Q: What chemical problem does this site pose for a binder?

A: The target is a 4'-phosphopantetheinyl transferase domain-containing protein from the wheat rust fungus Puccinia triticina. Its site mixes two characters. A strand with greasy side chains offers backbone groups that want hydrogen-bonding partners, while lysines, arginines and glutamates sit around it. A binder has to cover the grease, pair with the strand and match the charges together. Everything said here about structure and outcome is a likely but untested prediction from a structural model, not a measurement.

Q: Here are the two chains, each numbered along its own sequence.
Target: MITAVPQSDVFLDRNFTEQELAYCRQSPDFSASLAGKWSAKEAAFKAMKTLSKGAGGAMKKIEILSGPSGPEIKLTGEASKVALEKGIKKFELGISHSNEVAMAFVVARR
Starting binder, an 81-residue minibinder: GKFVLELEDKKNGLDLEGYLYVENFSDPKDLTKKELKKIKKILEKLAKKFKKSIKKSDDYSPEEKKEIIKLMEKAIEIILN

The predicted pose of the binder on its target:
Amino acid sequence: MITAVPQSDVFLDRNFTEQELAYCRQSPDFSASLAGKWSAKEAAFKAMKTLSKGAGGAMKKIEILSGPSGPEIKLTGEASKVALEKGIKKFELGISHSNEVAMAFVVARR
Amino acid sequence: GKFVLELEDKKNGLDLEGYLYVENFSDPKDLTKKELKKIKKILEKLAKKFKKSIKKSDDYSPEEKKEIIKLMEKAIEIILN
Repeated sequence: MITAVPQSDVFLDRNFTEQELAYCRQSPDFSASLAGKWSAKEAAFKAMKTLSKGAGGAMKKIEILSGPSGPEIKLTGEASKVALEKGIKKFELGISHSNEVAMAFVVARR
Repeated sequence: GKFVLELEDKKNGLDLEGYLYVENFSDPKDLTKKELKKIKKILEKLAKKFKKSIKKSDDYSPEEKKEIIKLMEKAIEIILN
């Protein structure tokens, strides 16, 4: 079972929206679903180089939602501002996971 | 552990940065054959979905789609070789 993402209430509330958590709770494997979204947030965060995790809740501002063609990235607050400053016009995202590994591939297009 | 791979492609005004994040694995060179097989399966699933999404997009020219897909294929090659 994949358990790399902390699952305390404090960590989850700080880093995930309720919509994201609701999606994961409906999944057959909550831990794998959570790790998939976390992997996507981490990949997007790397593309935004100047965004600081130290502010708390930065990863919550990188929301991973279900779109008609698969997972999508929605940025809010400081994450949205940093993406605009970096000239990022679009993100492309893929996510895959099993009960042992989660991975995400993000392309930032400027 | 975690693993992050960063890739860059700049061609004729197209500026792409790719990031592959993998959770729960060590560095690829330290993986057993069994672990590599598991990563390969999950990576192939990701690649199939990602390529399908890019090919269906109305946001890119054919040349742009090719470069985006190449970036992902490069990431696959690095992980599996």
The starting binder is the first incumbent. In the first round, Glu17Gln+Leu71Glu alters strand 2 and helix 2. Would it tighten or loosen the grip on the target?

A: Loosen it, by a large predicted margin. In the incumbent, binder Glu17 forms salt bridges with target Lys49 and Arg110, and its backbone pairs with Ala108. Binder Leu71 lies against target Val107. With both replacements, the model finds no reliable placement for either residue. Gln17 has no charge to offer the two basic residues, and Glu71 puts a charge beside a valine; either could plausibly hurt, and the round can't separate them. The starting binder remains the incumbent.

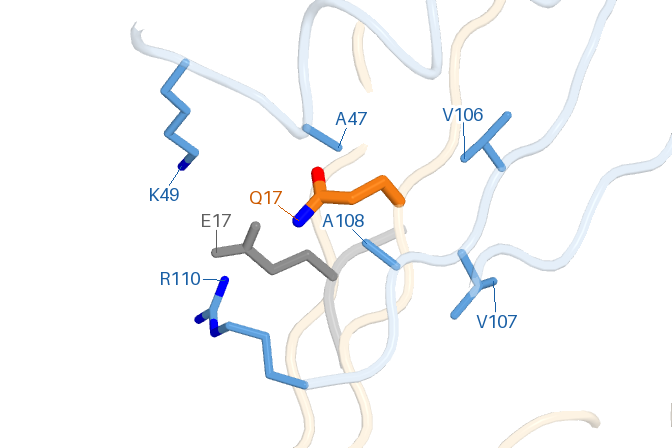
Close-up of Glu17Gln near target Lys49, Ala108 and Arg110, with the old side chain in gray, the new one in orange and the target's residues in blue. Each close-up shows one of several predicted models, with close polar atoms joined by dashes; the text goes by what most predictions agree on, which may be fewer bonds.

Q: True or false: Tyr21Phe+Glu23Asp, both in strand 2, strengthens binding to the target.

A: False; binding is predicted to get weaker, by a plain margin. Tyr21 rests on target Ser39, Glu42 and Ala43 and pairs through its backbone with Ala104; Glu23 pairs with Ala102 and touches Ala4. In the variant the whole pose shifts. Phe21 now pairs with Ala102, and Asp23 with Glu100. Binder Asp15 exchanges its backbone bond with Arg110 for one with Ala108, and binder Val4 loses Lys46. The strand appears to have slid along its partner, though which replacement causes this is unclear. The incumbent stays unchanged.

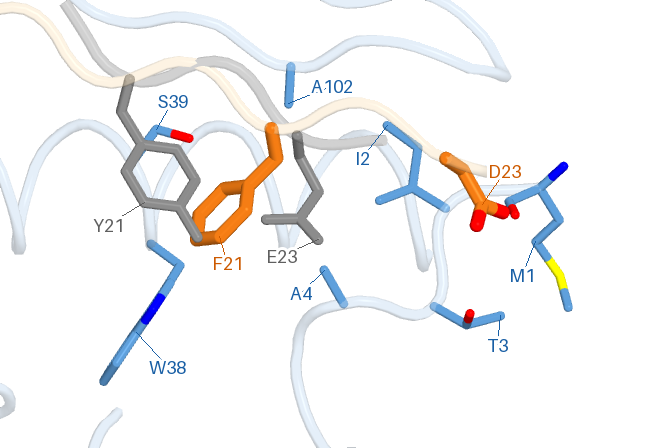
Close-up of Tyr21Phe+Glu23Asp near target Ala4, Trp38, Ser39 and Ala102.

Q: If we make Ile42Val in helix 1 and Leu71Val in helix 2, do we lose affinity?

A: No, affinity is predicted to be about the same. Ile42 nestles among target Ser96, His97, Ser98, Val101 and Met103, and its backbone bonds to Ser96. Val42 keeps all of that except the Ser98 contact. Val71 still lies against Val107. Elsewhere, binder Glu64 loses a salt bridge with Arg109 while Ala75 gains contact with Phe105. Valine is smaller but still greasy, which probably explains why so little changes. The pair isn't carried forward.

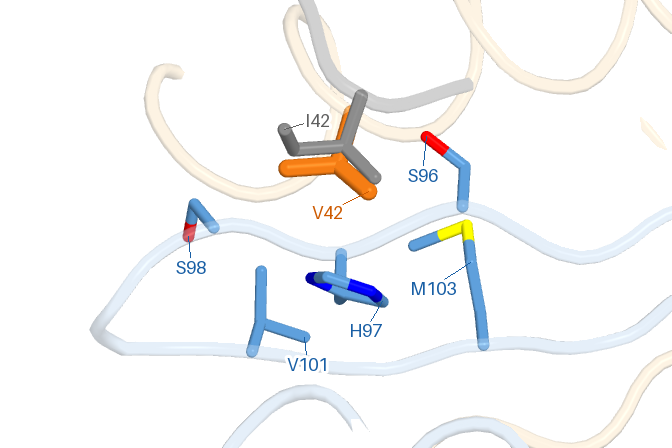
Close-up of Ile42Val near target Ser96, His97, Val101 and Met103.

Q: Does the Leu16Trp+Ile68Val variant, changed in strand 2 and helix 2, outperform the running best at binding?

A: No, it is predicted to underperform badly. Yet Trp16 covers the same target residues as Leu16, Val107 and Arg109, and position 68 only grazes Val107 before and after. The visible losses are Leu14 against Arg109 and Asn24 against Ile2, both in binder loops. Tryptophan's bulk may disturb its surroundings, but the contacts don't fully explain so large a drop. The starting binder is still the incumbent.

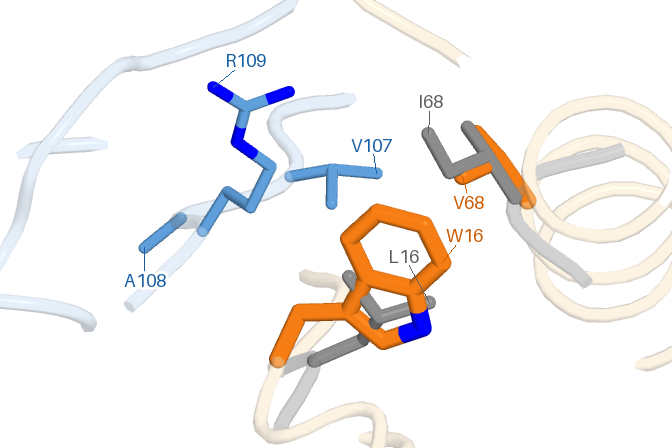
Close-up of Leu16Trp+Ile68Val near target Val107 and Arg109.

Q: Back to strand 2. Would Tyr21Val+Glu23Leu tighten or loosen the grip on the target?

A: Tighten it, by a plain predicted margin. Val21 keeps Tyr21's contacts with target Ser39, Glu42 and Ala43 and its backbone pairing with Ala104. Leu23 keeps the pairing with Ala102 but moves its side chain from Ala4 to Ala35, Trp38 and Ser39. Binder Lys2 also gains a salt bridge with Glu42. A greasy leucine likely suits the alanine and tryptophan better than a charged glutamate does, though the two replacements are tested only together. Both are carried forward in the new incumbent.

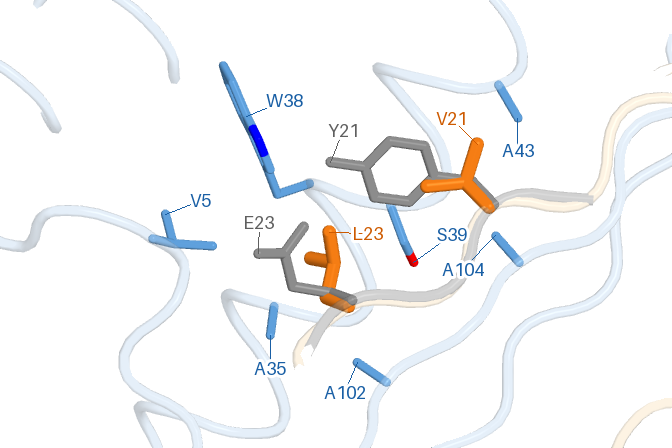
Close-up of Tyr21Val+Glu23Leu near target Ala35, Trp38, Ser39 and Ala43.

Q: True or false: with those two in place, Glu17Tyr+Leu20Val in strand 2 strengthens binding to the target.

A: False; binding is predicted to get much weaker. Tyr17 keeps the backbone pairing with target Ala108 and adds a hydrogen bond to Arg110 while lying against it. Val20 still reaches Phe105, and binder Ile39 gains Met103. On contacts alone this looks healthy, so they don't explain the result. One possible cost is that tyrosine lacks glutamate's negative charge in a basic corner. The incumbent keeps Glu17 and Leu20.

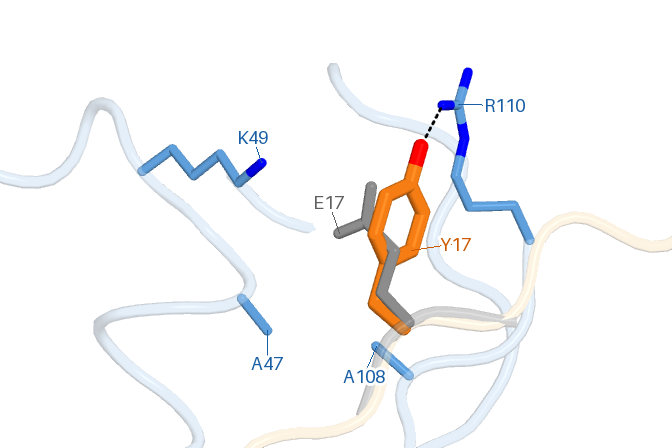
Close-up of Glu17Tyr near target Lys49, Ala108 and Arg110.

Q: If we make Leu14Met in a loop and Leu46Trp in helix 1, do we lose affinity?

A: Yes, affinity is predicted to fall a long way. Leu14 lies against target Arg109, and Met14 holds no lasting contact. Leu46 sits in the greasy center, touching Gly94, Ile95, Ser96, Met103, Ala104 and Phe105; Trp46 keeps all but Ala104. Nearby, binder Ile42 loses its backbone bond to Ser96 and its contacts with Ser96 and His97. Trp46 may be too large for that space, but Met14 could share the blame. Neither replacement is kept.

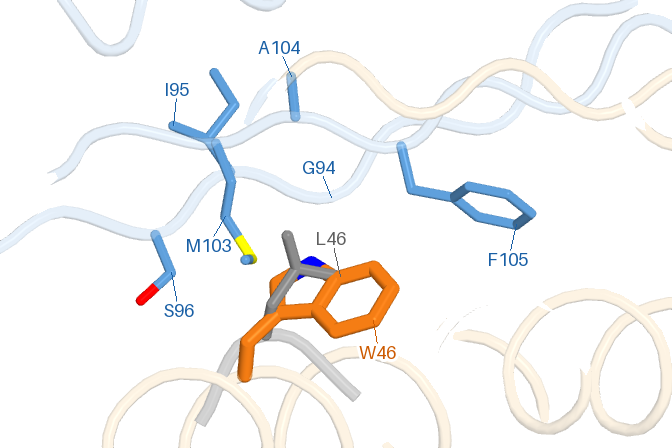
Close-up of Leu46Trp near target Gly94, Ile95, Met103 and Phe105.

Q: Does the Asn24Trp+Ile54Asn variant, altered in a loop and in helix 1, outperform the running best at binding?

A: No, it is predicted to underperform by a large margin. In the incumbent, Asn24's side chain hydrogen-bonds to the backbone of target Met1 and Glu100 and also touches Ile2. Ile54 rests on Glu92. In the variant neither new residue has a dependable position. Trp24 can't easily replace asparagine's polar bonding, and Asn54 gives up a greasy side chain, but the round doesn't tell us which matters. The incumbent stands.

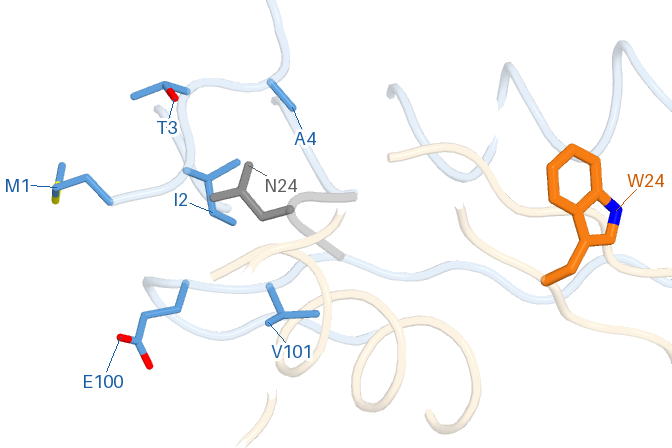
Close-up of Asn24Trp near target Met1, Ile2, Glu100 and Val101.

Q: Keep Asn24Trp, but combine it with Tyr19Glu in strand 2. Would that tighten or loosen the grip on the target?

A: Neither, likely; the prediction is about even. Glu19 keeps Tyr19's contacts with target Ala43, Lys46 and Ala47 and its backbone pairing with Val106. Trp24 only grazes Glu100 and Val101, so Asn24's hydrogen bonds are gone, although neighboring Phe25 gains a backbone bond with Glu100. Leu23 loses Trp38, and Ile42 loses its bond to Ser96. Glu19's negative charge near Lys46 may offset some of this. So Trp24 is not ruinous in every setting, but the incumbent is retained.

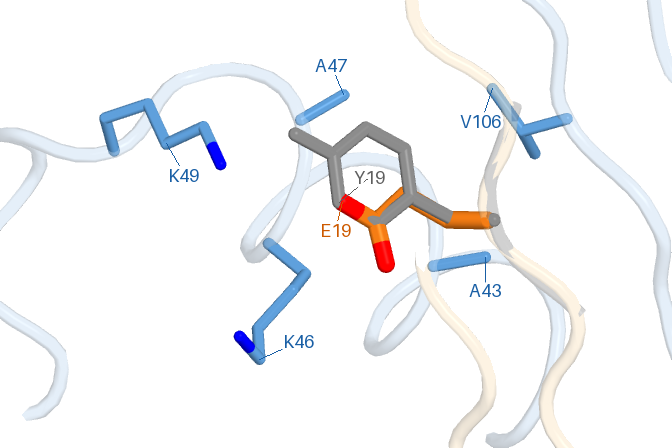
Close-up of Tyr19Glu near target Ala43, Lys46, Ala47 and Val106.

Q: True or false: Leu7Ile in strand 1 plus Lys49Ala in helix 1 strengthens binding to the target.

A: False; binding is predicted to be essentially unchanged. Binder Lys49's side chain hydrogen-bonds to the backbone of target Ile95, and Ala49, too short for that, merely brushes it. Meanwhile Ile7 settles against Phe105, which Leu7 only grazes, and binder Lys45 picks up a bond to the backbone of His97. Binder Lys38 loses some contact with Glu100. Gains and losses seem to cancel. The incumbent keeps Leu7 and Lys49.

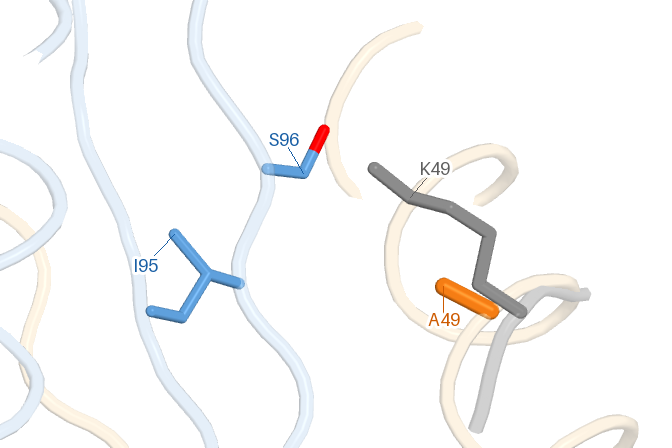
Close-up of Lys49Ala near target Ile95 and Ser96.

Q: If we make Gly18Ala in strand 2 and bring back Ile42Val in helix 1, do we lose affinity?

A: No, we are predicted to gain it, by a plain margin. Gly18 only skims target Phe105, Val106 and Val107, while Ala18 sits firmly against Phe105. Val42 keeps the backbone bond to Ser96 and the contacts with Ser96, His97 and Met103, trading Ser98 for Val101. Binder Leu20 gains Met103, though Leu71 loses its hold on Val107. Alanine's small methyl group probably adds greasy contact without crowding, but the pair shares the credit. Both join Val21 and Leu23 in the new incumbent.

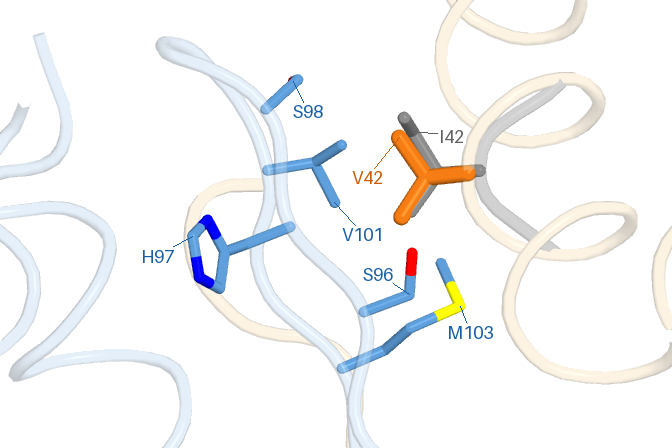
Close-up of Ile42Val near target Ser96, His97, Val101 and Met103.

Q: Does the Tyr19Trp+Leu71Asp variant, changed in strand 2 and helix 2, outperform this new running best at binding?

A: No, it is predicted to underperform severely. Trp19 reproduces Tyr19's contacts with target Ala43, Lys46 and Ala47 and the pairing with Val106. Asp71 still brushes Phe105 but no longer Val107. Other greasy contacts go too: binder Leu20 with Met103, Leu46 with Ala104 and Phe50 with Val107. A charged aspartate beside greasy residues is a plausible cause, but Trp19 can't be cleared. The incumbent is unchanged.

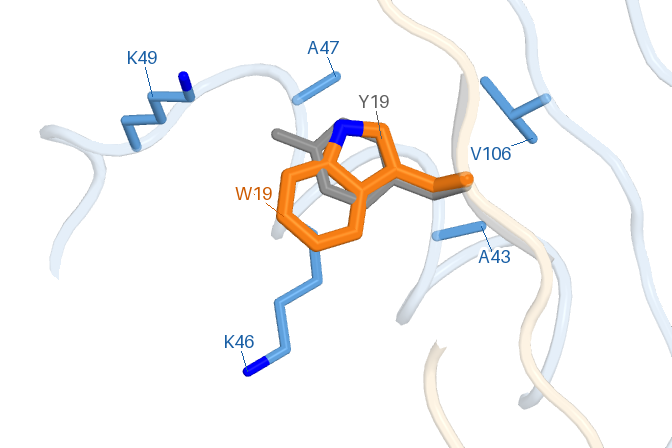
Close-up of Tyr19Trp near target Ala43, Lys46, Ala47 and Val106.

Q: Would Val42Gln in helix 1 with Met72Leu in helix 2 tighten or loosen the grip on the target?

A: Neither, likely; the two designs are predicted to be about level. Gln42 keeps the backbone bond to target Ser96 and adds hydrogen bonds to Ser96 and to the backbone of His97, while still touching Val101 and Met103. Leu72 covers Phe105 as Met72 does. Against that, Leu20 loses Met103 and Phe50 loses Val107. The extra polar bonds may simply pay for lost greasy contact. Val42 and Met72 stay in the incumbent.

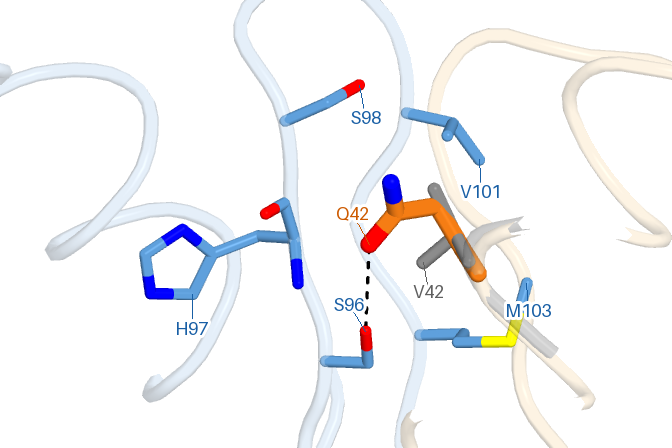
Close-up of Val42Gln near target Ser96, His97, Ser98 and Met103.

Q: True or false: Ala18Lys in strand 2 plus Leu46Ile in helix 1 strengthens binding to the target.

A: False; binding is predicted to become far weaker. Ala18 lies on target Phe105, and Leu46 spans the greasy center from Gly94 to Phe105. With the replacements, the model can't place either residue with confidence. Lys18 brings a long, charged side chain to a greasy spot, which is the likelier problem, since isoleucine is close to leucine in size and polarity. That remains an inference. The incumbent keeps Ala18 and Leu46.

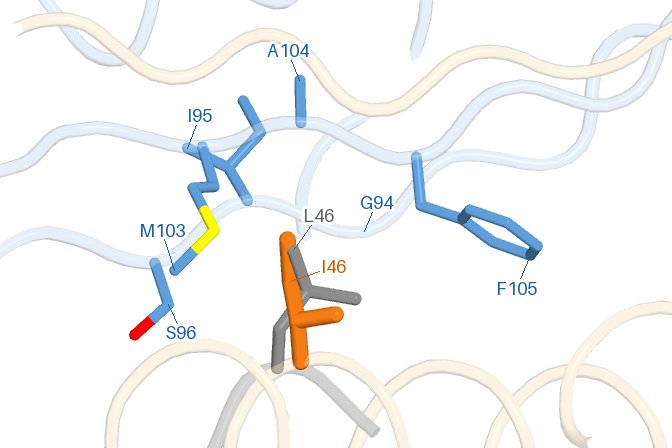
Close-up of Leu46Ile near target Ile95, Ser96, Met103 and Phe105.

Q: If we make Asp15Glu in a loop and Leu71Phe in helix 2, do we lose affinity?

A: Yes, affinity is predicted to fall sharply. Asp15 has a salt bridge and a backbone bond with target Arg110. Glu15 keeps that salt bridge and adds one with Lys49, but its backbone now pairs with Ala108, the partner of Glu17 in the incumbent. Phe71 sits more firmly on Val107. The changed pairing suggests the strand has slipped, perhaps because glutamate is longer, though Phe71 may contribute. The incumbent keeps Asp15 and Leu71.

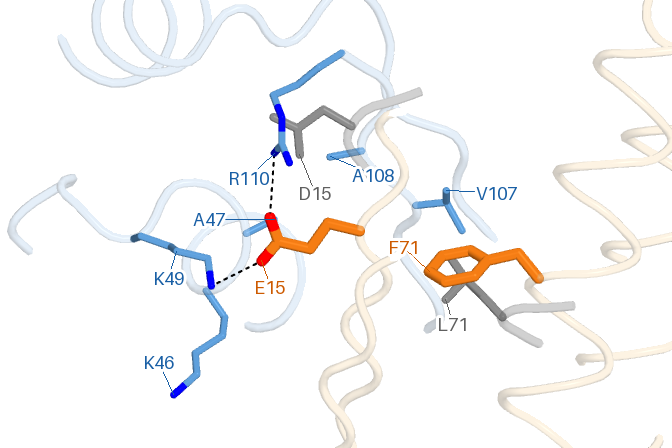
Close-up of Asp15Glu+Leu71Phe near target Lys49, Val107, Ala108 and Arg110.

Q: Does the Tyr19Lys+Glu64Ser variant, altered in strand 2 and helix 2, outperform the running best at binding?

A: No, it is predicted to underperform, by a plain margin. Lys19 still touches target Ala43, Lys46 and Ala47 and pairs with Val106. Ser64 loses Glu64's faint touch on Arg109. Binder Glu6 also gives up its salt bridge with target Lys49, and Leu20 its contact with Met103. Placing a positive lysine beside target Lys46 probably costs something through repulsion. The incumbent holds.

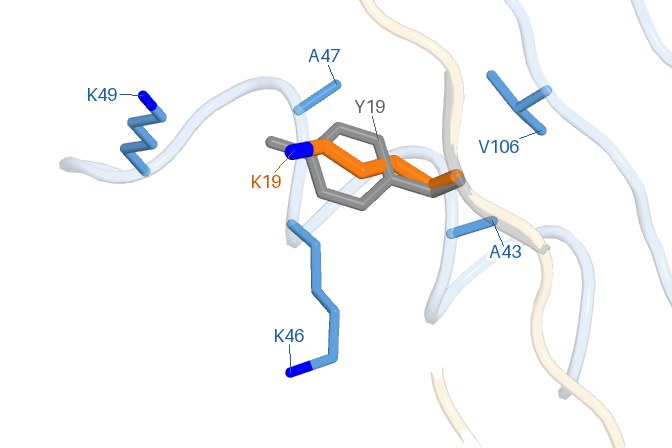
Close-up of Tyr19Lys near target Ala43, Lys46, Ala47 and Lys49.

Q: Would Ala18Ile in strand 2 with Asp59Gly in a loop tighten or loosen the grip on the target?

A: Loosen it, by a large predicted margin. Ile18 does touch more of the target, reaching Val107 as well as Phe105, and binder Ala75 and Ile76 also gain Phe105. But Gly59 loses Asp59's salt bridge with Lys90, Leu20 loses Met103, and binder Lys49 loses its bond to the backbone of Ile95. Losing a charge that matches Lys90 likely hurts, while Ile18's extra bulk may also be at fault. Neither replacement is kept.

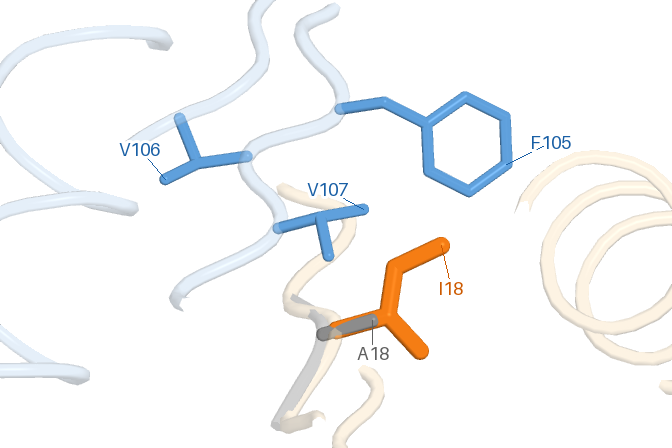
Close-up of Ala18Ile near target Phe105, Val106 and Val107.

Q: Which design is best overall?

A: The one carrying Gly18Ala, Tyr21Val, Glu23Leu and Ile42Val, predicted to bind plainly better than the start.
Final binder: GKFVLELEDKKNGLDLEAYLVVLNFSDPKDLTKKELKKIKKVLEKLAKKFKKSIKKSDDYSPEEKKEIIKLMEKAIEIILN

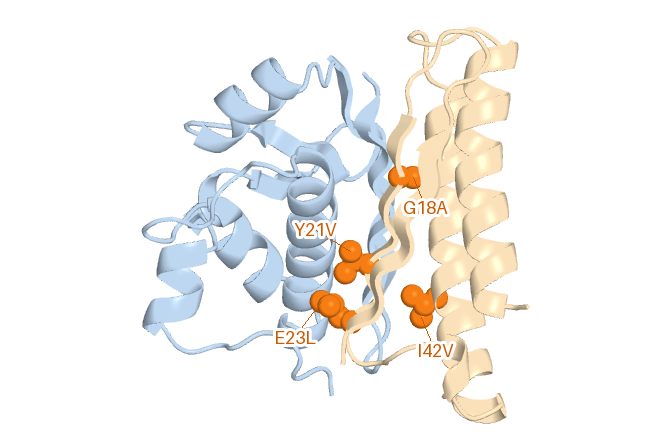
The whole final complex, with the target in pale blue, the binder in pale orange and the side chains that differ from the start as orange spheres.

Q: So what does this target want from a binder?

A: The predictions favor a strand 2 that stays in register, pairing its backbone with target Ala102, Ala104, Val106 and Ala108. Both rounds in which that pairing shifts are predicted to come out worse.

Along that strand, they favor greasy side chains at positions 21 and 23, where valine and leucine arrive together, and a small alanine at 18. Lysine and isoleucine at 18 both appear in variants predicted to be much weaker, each with a partner change. Position 19 tolerates glutamate in one pairing, while lysine and tryptophan fall in losing ones.

In helix 1, leucine at 46 fills the center; tryptophan and isoleucine there both come with large predicted losses, though never alone. Position 42 is forgiving: isoleucine, valine and glutamine all serve. In helix 2, position 71 accepts valine, but acidic residues and phenylalanine appear only in pairs predicted to be far weaker.

At the charged rim, the predictions favor keeping Asp15 and Glu17 facing target Arg110, with Glu17 also facing target Lys49, and Asp59 facing Lys90. They advise against adding positive charge near target Lys46 or burying charge against Phe105 or Val107. Nor do extra contacts guarantee a better predicted grip, as Glu17Tyr+Leu20Val shows. Because every round changes two residues, these remain leanings; single replacements would test them best.